# Nanobody Substitutions Across the Interface With a RelE/ParE Family Toxin

## The two chains and the site

The target is a bacterial type II toxin-antitoxin system toxin of the RelE/ParE family, a group of proteins that partner antitoxins hold in check. The binder is a nanobody of 123 residues, and both chains are numbered sequentially from their first residue.

Target sequence: MQCTTHYPTREKVISRTTLRLTDAAASDLAEIWKHIAVEASEEIATRFLTCVVARFDQVLRFPMSGSPRPQLATHLRVIFHDNYAIYYLPRLNEIVIVRVLHGSRDLEAIAEEEGFAL

Starting nanobody sequence: QVQLVESGGGLVQAGGSLRLSCAASGFTFGILMMGWYRQAPGKEREFVAAIFWSDGSTYYADSVKGRFTISRDNAKNTVYLQMNSLKPEDTAVYYCAVLGFSAYRSGGYYEYWGQGTQVTVSS

Backbone model:
């Protein structure tokens, strides 16, 4: 599976902003990798995860580019890669990746269990 | 610059054991996962084992399950591969790999590979 990534044209990069994954987001990525490794191959799983990680650079460059999701958590935003939603919080000096979830997941159930909380 | 230094390879008789290490240094990025691949002469590189950095969960290729164990030392950014019950089929160059992400770069993922360490298993 080839990763097709569209990078925005050059814009000012916020050099002081760091990126952090929550434990839940890291676990989400691990589950995605393992699922794809079983269903296809480890090589395809690694390529896919690499593409997802490449999308994190988009929110580092353009923190407000994602769509708001205040119904799930205050200040939460989302961008997409294929059928996966990348939920993040833009903060003053960091981007926090909160969750990475397949679009078929029950978002209301996850939110009720504080699944979008830091 | 990011460096991955593999060690622990060598010559061992079938049924024996080896422990590989991979020390990662020079990071300006977070580690998502580290792992091992191997390549025998004339064959494609194949996956061996991976460990996810945040939660320690692991995944193994079917050919090594039950014989190999991957582990980590977060404080040293080091991963280990304990290889037991070695077979001649395990003969290959073993490569450490890291998948990471960076706060300071645009436009990409970070996948780093070591130079490899030779493992030779004799009959």
């Amino acid at each position: 599976m080839q990763c097709t990534t569209h990078y925005p044209t050059r814009e000012k990069v916020i050099s002081r902003t760091t990126l952090r994954l929550t434990d839940a987001a890291a676990s989400d990525l691990a589950e995605i990798w393992k699922h794809i490794a079983v269903e296809a191959s480890e090589e395809i799983a690694t390529r896919f995860l690499t593409c997802v990680v490449a999308r994190f650079d988009q929110v580092l460059r353009f923190p407000m580019s994602g769509s708001p999701r205040p119904q799930l958590a205050t200040h939460l935003r989302v961008i997409f890669h294929d059928n996966y939603a990348i939920y993040y919080l833009p903060r003053l000096n960091e981007i926090v990746i909160v969750r990475v979830l397949h679009g078929s997941r029950d978002l209301e159930a996850i939110a009720e269990e504080e699944g979008f909380a830091l | 610059q990011v460096q991955l230094v593999e060690s622990g390879g060598g010559l061992v008789q079938a049924g024996g054991s080896l422990r590989l290490s991979c020390a990662a240094s020079g990071f300006t990025f977070g580690i998502l996962m580290m792992g091992w691949y191997r390549q025998a002469p004339g064959k494609e590189r194949e996956f061996v084992a991976a460990i996810f950095w945040s939660d320690g969960s692991t995944y193994y290729a079917d050919s090594v399950k039950g014989r190999f164990t991957i582990s980590r030392d977060n404080a040293k950014n080091t991963v280990y591969l304990q290889m037991n019950s070695l077979k001649p089929e395990d003969t290959a160059v073993y490569y450490c790999a890291v998948l990471g992400f960076s706060a300071y770069r645009s436009g990409g993922y970070y996948e780093y590979w070591g130079q490899g360490t030779q493992v030779t298993v004799s009959s």

All structures and outcomes described here are computed by a prediction model, and none has been measured in the lab.

The site on the target is largely helical. Leu29, Ala30, Trp33, Ala37 and Val38 give it a greasy surface edged by the charged residues Lys34 and Glu42, while Leu49, Thr50, Val53, Ala54 and Asp57 form a second helical patch. Leu19 and Leu21 sit on a strand alongside. In the starting model, nanobody CDR1 and CDR2 cover the Trp33 region: Met33, Phe52 and Tyr59 all touch target Trp33, joined by framework Phe47. CDR3 reaches the second patch and the strand through Leu99, Phe101 and Tyr109. This starting design is the first running best.

## CDR2 and the helical face around Trp33

The first mutant carries tyrosine 59 to glutamate in nanobody CDR2. The tyrosine lies against target Trp33, Ala37, Val38 and Glu42. The mutant scores below the starting design, which stays the running best. Glu59 still meets target Trp33 and now Lys34, but its contacts with Ala37, Val38 and Glu42 are gone. A likely reason is that a charged side chain suits this greasy surface less well than an aromatic ring. In CDR3, Tyr110 gains target Ala54 while Tyr109 loses Thr50.

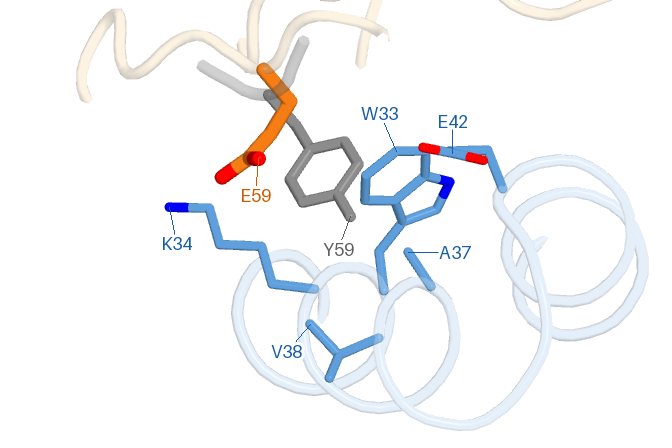
Tyrosine 59 to glutamate, with the old side chain gray, the new one orange and target residues Trp33, Lys34, Ala37, Val38 and Glu42 blue. Throughout, dashed lines are the polar contacts of just the one model drawn; a bond that most other predictions lack is treated as absent in the text.

The next mutant combines serine 57 to alanine in CDR2 with glycine 108 to asparagine in CDR3. Ser57 hydrogen-bonds to target Lys34, whereas Gly108 has no lasting contact with the target. Together the substitutions are predicted to be strongly deleterious, and the running best is unchanged. The model does not place this mutant reliably, so its contacts cannot explain the drop. Alanine cannot replace the side-chain hydrogen bond, but the pair does not show how the cost divides.

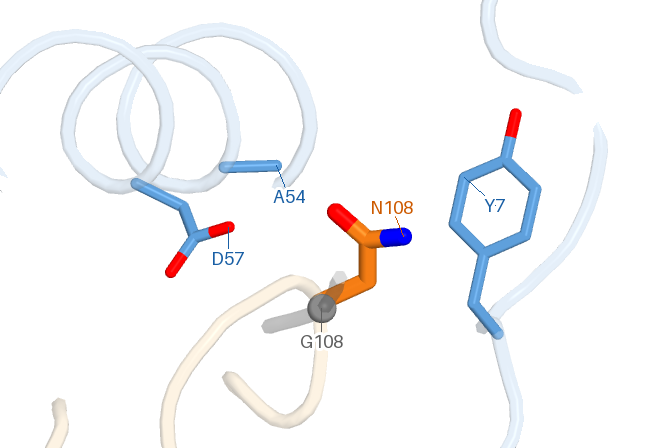
Glycine 108 to asparagine, drawn with target residues Tyr7, Ala54 and Asp57.

## Position 103 by the Leu19 strand, and Ser57

Alanine 103 to valine changes a CDR3 residue that makes only slight contact with target Thr17, Thr18 and Leu19. Computed binding goes up by a large margin, and the mutant becomes the running best. Val103 now shares a backbone-to-backbone hydrogen bond with target Leu19, and nanobody Glu111 gains a salt bridge to target Arg47. The bulkier side chain may help settle the loop beside the strand.

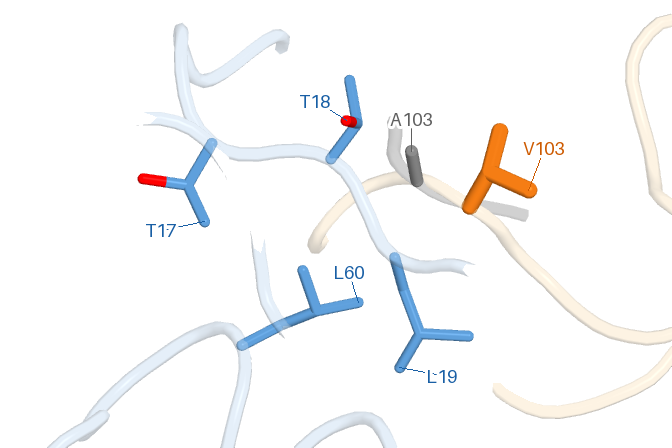
Alanine 103 to valine, drawn with target residues Thr17, Thr18, Leu19 and Leu60.

On this background, serine 57 to alanine is made alone. The serine again hydrogen-bonds to target Lys34. The substitution is predicted to be harmful, plainly though not drastically, and Val103 alone is carried forward. Ala57 keeps only a faint contact with target Lys34, consistent with the loss of a polar partner for the lysine.

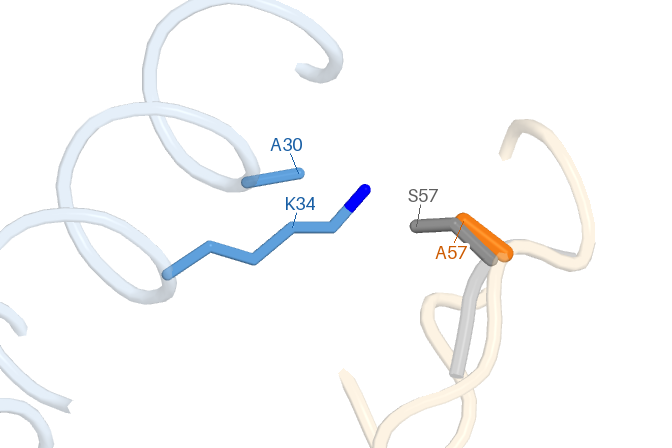
Serine 57 to alanine, drawn with target residues Ala30 and Lys34.

## CDR3 from position 103 to position 111

Serine 106 to arginine replaces a small CDR3 residue that rests against target Lys12. The change is predicted to be neutral, and the running best stays in place. Arg106 lies loosely near target Asp57 and Arg61, and the backbone of neighboring Gly107 gains a hydrogen bond to Asp57. Attraction to the aspartate and repulsion from the arginine may roughly cancel.

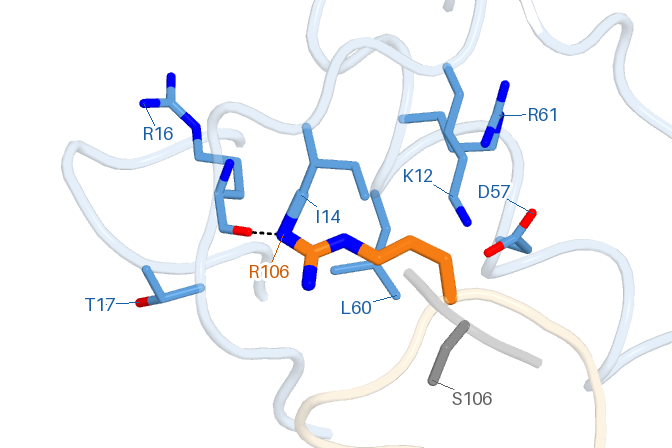
Serine 106 to arginine, drawn with target residues Lys12, Ile14, Arg16, Thr17, Asp57, Leu60 and Arg61.

Another mutant joins tyrosine 104 to arginine with glutamate 111 to tyrosine, both in CDR3. Tyr104 only grazes target Val13, Ser15, Thr18, Asp57 and Leu60, while Glu111 holds the salt bridge to target Arg47. The pair scores above the running best, by a clear but not large margin, and replaces it. Arg104 now sits against target Thr18 and Tyr111 against Thr46; the salt bridge is gone, as is a contact between Tyr59 and Lys34. The new contacts may outweigh those losses, but nothing here separates the two contributions.

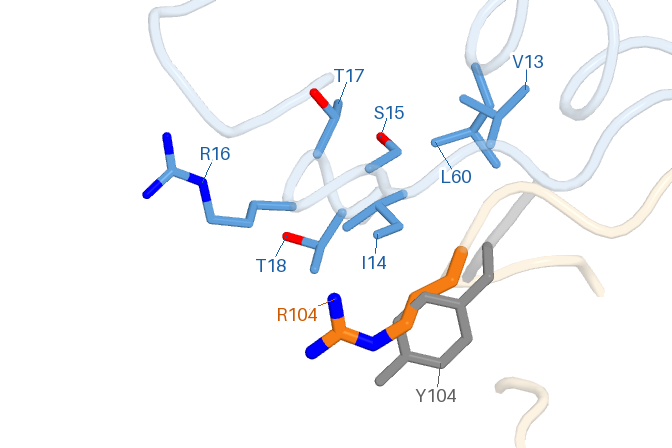
Tyrosine 104 to arginine, drawn with target residues Val13, Ile14, Ser15, Arg16, Thr17, Thr18 and Leu60.

Valine 103 to threonine is then paired with tyrosine 109 to glutamate. Val103 holds its backbone bond to target Leu19, and Tyr109 lies on target Thr50 and Ala54. Computed binding goes down sharply, and the running best is kept. Neither new residue keeps a steady contact with the target, and nearby Arg105 also loses its place beside target Arg61. One plausible cause is the exchange of an aromatic ring for a negative charge at 109, though the pair alone cannot prove it.

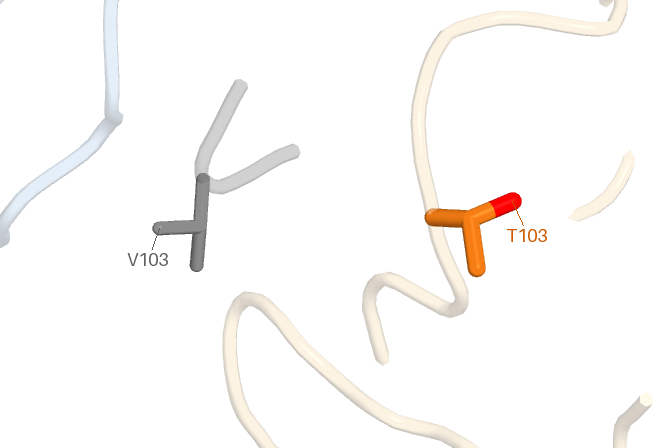
Valine 103 to threonine, with the old binder laid onto the new pose and no target residue close enough to be drawn.

## CDR2 positions 57 and 59

Here serine 57 to glycine comes with tyrosine 59 to lysine. Ser57 supplies the hydrogen bond to target Lys34, and Tyr59 covers target Trp33, Ala37 and Val38. The double mutant is predicted to be severely harmful and is not carried forward. Its placement is too uncertain for contacts to be read. Lysine removes the aromatic ring and adds a positive charge near target Lys34, which may contribute, but the glycine could matter too.

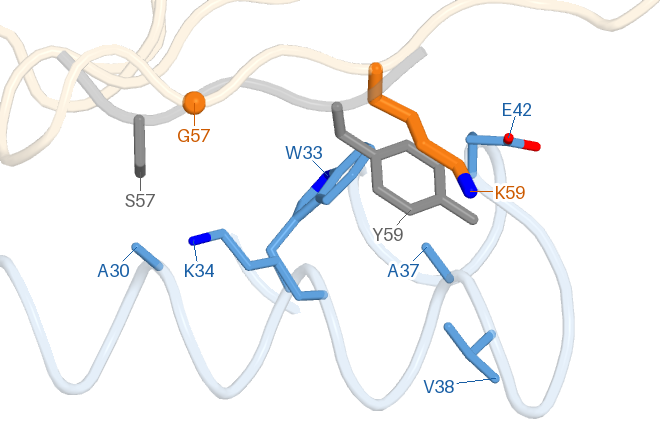
Serine 57 to glycine and tyrosine 59 to lysine, drawn with target residues Ala30, Trp33, Lys34, Ala37, Val38 and Glu42.

## The CDR3 tip and Asp55

Valine 103 to threonine now appears by itself, at the position whose backbone bonds to target Leu19. It scores level with the running best, which stays. Thr103 keeps that backbone bond, and its side chain is similar in size to valine's. This result makes threonine an unlikely sole cause of the earlier collapse alongside glutamate 109, and shifts suspicion to the glutamate or to the combination.

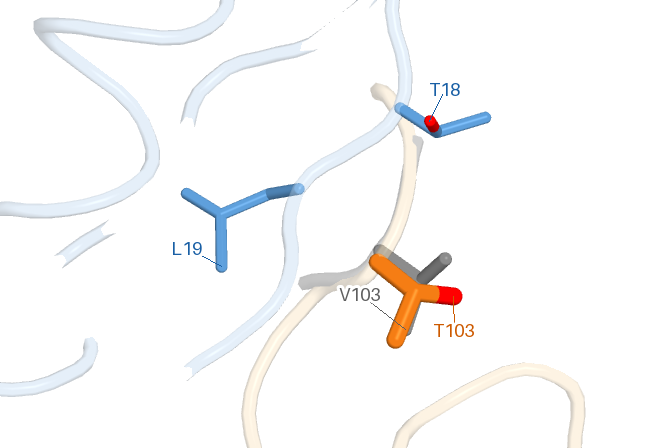
Valine 103 to threonine, drawn with target residues Thr18 and Leu19.

Arginine 105 to proline alters a residue that lies against target Arg61 despite their matching positive charges. The substitution is predicted to be harmless but no improvement, so Arg105 remains. Pro105 rests on target Leu60 instead. Losing the arginine's contact while relieving the charge repulsion may come out even.

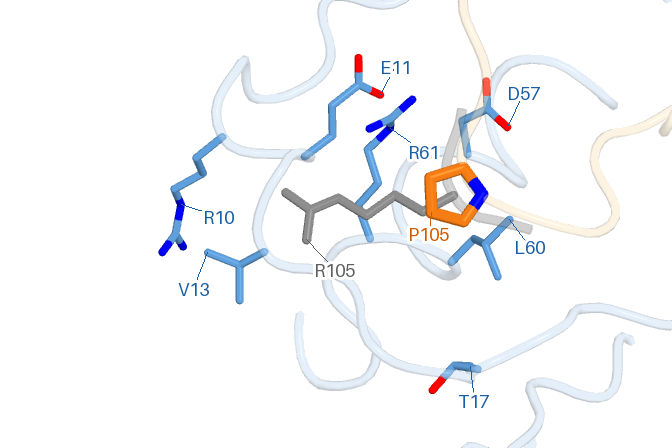
Arginine 105 to proline, drawn with target residues Arg10, Glu11, Val13, Thr17, Asp57, Leu60 and Arg61.

Phenylalanine 101 to tyrosine acts where CDR3 meets target Leu19, Leu21, Val53 and Phe56. Computed binding barely moves, and the running best holds. Tyr101 touches the same four residues, as might be expected when the aromatic ring is retained.

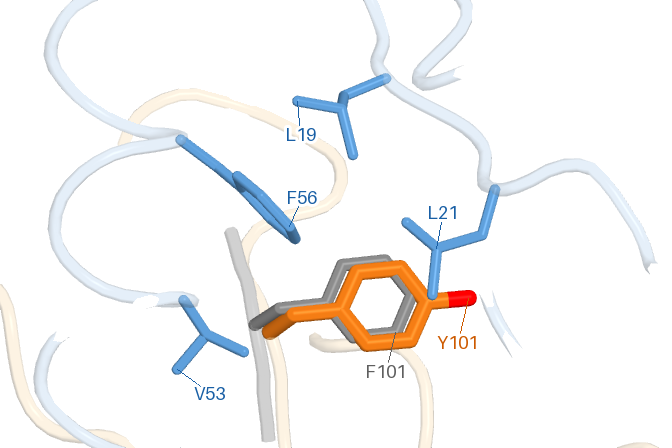
Phenylalanine 101 to tyrosine, drawn with target residues Leu19, Leu21, Val53 and Phe56.

Serine 102 to tryptophan puts a large aromatic group where the serine has only passing contact with target Leu19, Asp57 and Leu60. The prediction is neutral, with no change to the running best. Trp102 makes equally slight contact with Leu19 and Leu60, while neighboring Phe101 loses target Val53. The added bulk seems to find little surface to cover.

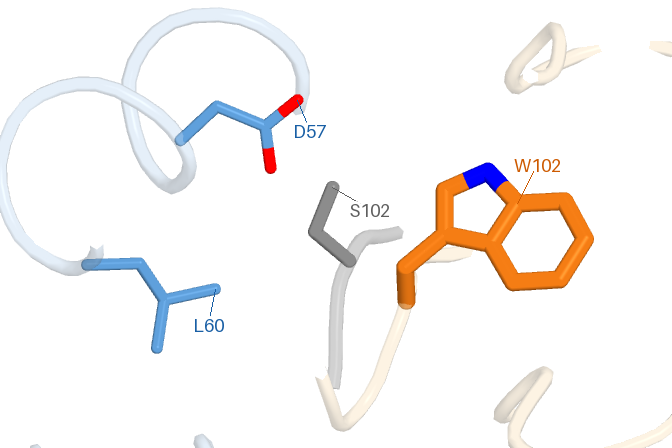
Serine 102 to tryptophan, drawn with target residues Asp57 and Leu60.

Next, aspartate 55 to valine in CDR2 accompanies arginine 105 to proline. Asp55 lightly touches target Ser27, and Arg105 lies by target Arg61. The mutant scores about the same as the running best and does not displace it. Val55 settles on target Ala26 and Ser27, and Pro105 on Leu60. Elsewhere, Phe52 trades target Lys34 for Leu49, and Tyr111 gains Met1. These gains bring no predicted benefit, and the contacts do not show why.

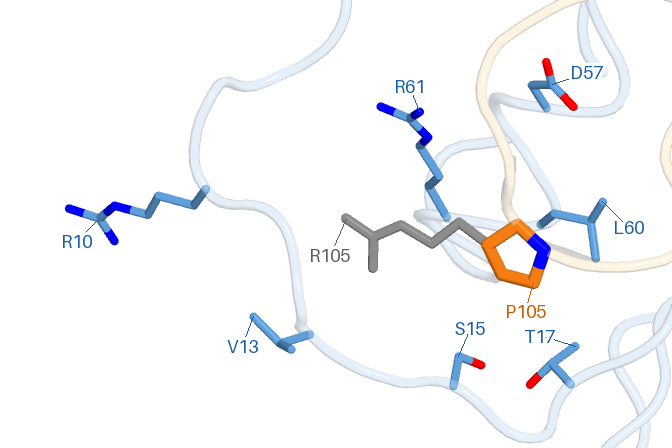
Arginine 105 to proline in the mutant with valine 55, drawn with target residues Arg10, Val13, Ser15, Thr17, Asp57, Leu60 and Arg61.

Phenylalanine 101 to tyrosine and arginine 105 to proline are also combined. The former residue covers target Leu19, Leu21, Val53 and Phe56; the latter lies beside Arg61. Again the outcome is predicted to be neutral, and both original residues stay. Tyr101 preserves all four contacts, Pro105 meets target Ser15 and Leu60, and Ser54 gains a hydrogen bond to target Asp23. Retaining the ring at 101 probably helps keep the pair harmless.

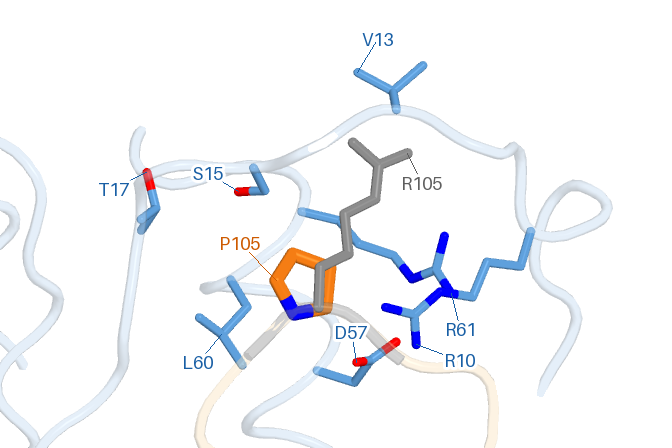
Arginine 105 to proline in the mutant with tyrosine 101, drawn with target residues Arg10, Val13, Ser15, Thr17, Asp57, Leu60 and Arg61.

## Across CDR2 and CDR3

Tyrosine 59 to threonine is joined to phenylalanine 101 to proline. Tyr59 covers target Trp33, Ala37 and Val38, and Phe101 touches Leu19, Leu21, Val53 and Phe56. The result falls far below the running best, which is retained. No dependable placement emerges, so the lost contacts cannot be traced. Both substitutions remove an aromatic ring from a greasy part of the site, a likely source of trouble, but their shares remain unknown.

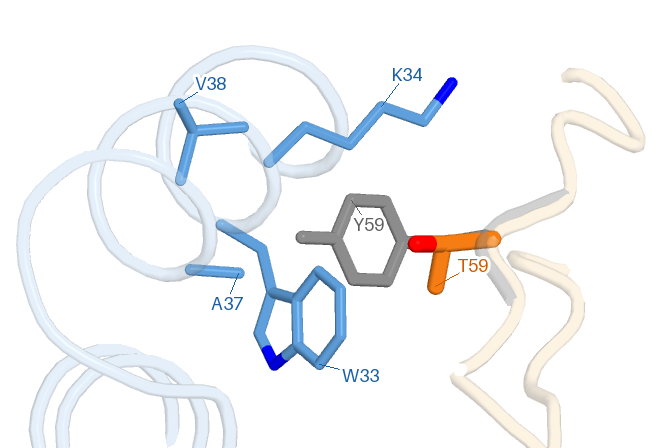
Tyrosine 59 to threonine, laid onto the earlier design's pose, with target residues Trp33, Lys34, Ala37 and Val38.

Serine 57 to leucine comes together with leucine 99 to aspartate. The serine bonds to target Lys34, while Leu99 in CDR3 sits on target Leu49 and Thr50. The pair is predicted to be strongly deleterious, leaving the running best untouched. The model again gives no trustworthy placement. Leucine cannot make the serine's side-chain hydrogen bond, and aspartate puts a charge beside target Leu49; either or both may be responsible.

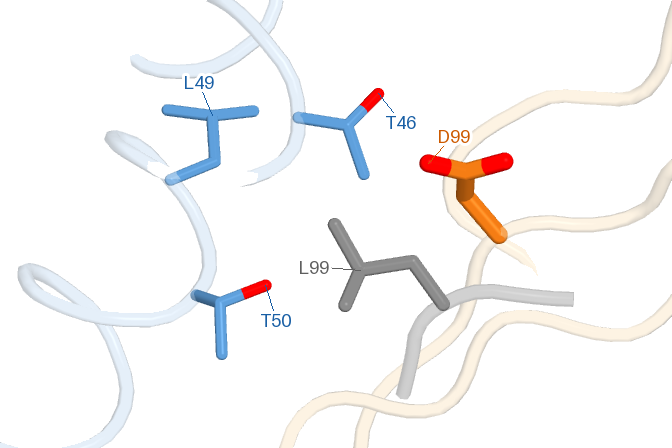
Leucine 99 to aspartate, drawn with target residues Thr46, Leu49 and Thr50.

Arginine 104 to proline is a single substitution at the CDR3 residue resting on target Thr18. Computed binding drops steeply, and Arg104 stays. Pro104 has no lasting contact with the target; Val103 loses its backbone bond to Leu19, and Arg105 its contact with Arg61. Proline's rigid ring probably disturbs the loop beyond its own position.

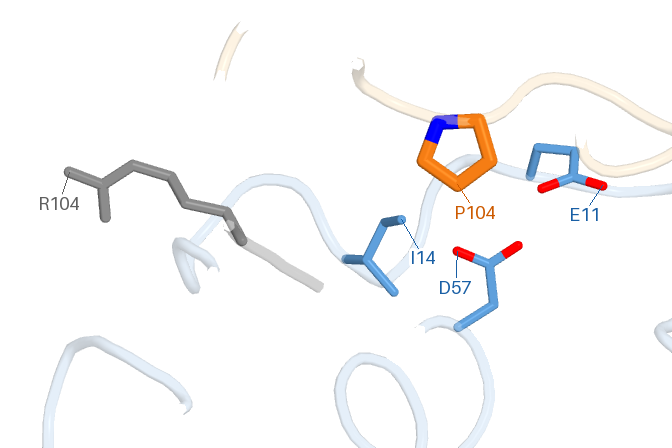
Arginine 104 to proline, with the old binder laid onto the new pose and target residues Glu11, Ile14 and Asp57 drawn.

## The final complex

The overall best design carries three substitutions, all in CDR3: alanine 103 to valine, tyrosine 104 to arginine and glutamate 111 to tyrosine. It is predicted to bind far better than the starting nanobody, and the model is confident in its interface.

Final nanobody sequence: QVQLVESGGGLVQAGGSLRLSCAASGFTFGILMMGWYRQAPGKEREFVAAIFWSDGSTYYADSVKGRFTISRDNAKNTVYLQMNSLKPEDTAVYYCAVLGFSVRRSGGYYYYWGQGTQVTVSS

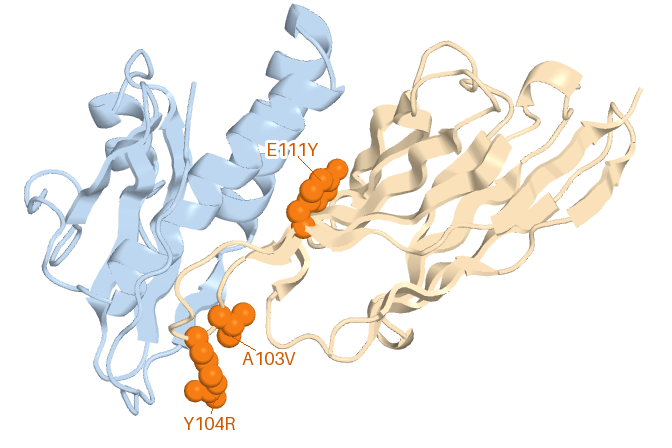
The whole final complex, with the target pale blue, the binder pale orange and the side chains that differ from the start shown as orange spheres.

## What this target wants from a binder

The predictions favor an aromatic side chain at nanobody position 59, over target Trp33, Ala37 and Val38. Glutamate alone is harmful there, and lysine and threonine fail in pairs. Position 57 favors a small polar residue that can bond to target Lys34: alanine alone costs binding, while glycine and leucine appear only in failed pairs.

In CDR3, position 101 accepts phenylalanine or tyrosine against target Leu19, Leu21, Val53 and Phe56. Position 103 favors valine or threonine over alanine, with the backbone bonded to Leu19. A greasy residue at 99 and an aromatic one at 109 look valuable near Thr50, but the evidence against acidic replacements comes from pairs. Arginine 104 and tyrosine 111 are favored together, without separate credit; proline at 104 is best avoided.

Positions 102, 105 and 106 tolerate the changes tried, and valine 55 is harmless alongside proline 105. Asparagine 108 remains unresolved because it was never tried alone. Overall, the predictions favor keeping the greasy and aromatic contacts, the bond to Lys34 and the CDR3 backbone beside Leu19, and avoiding buried charge or a kink in that loop.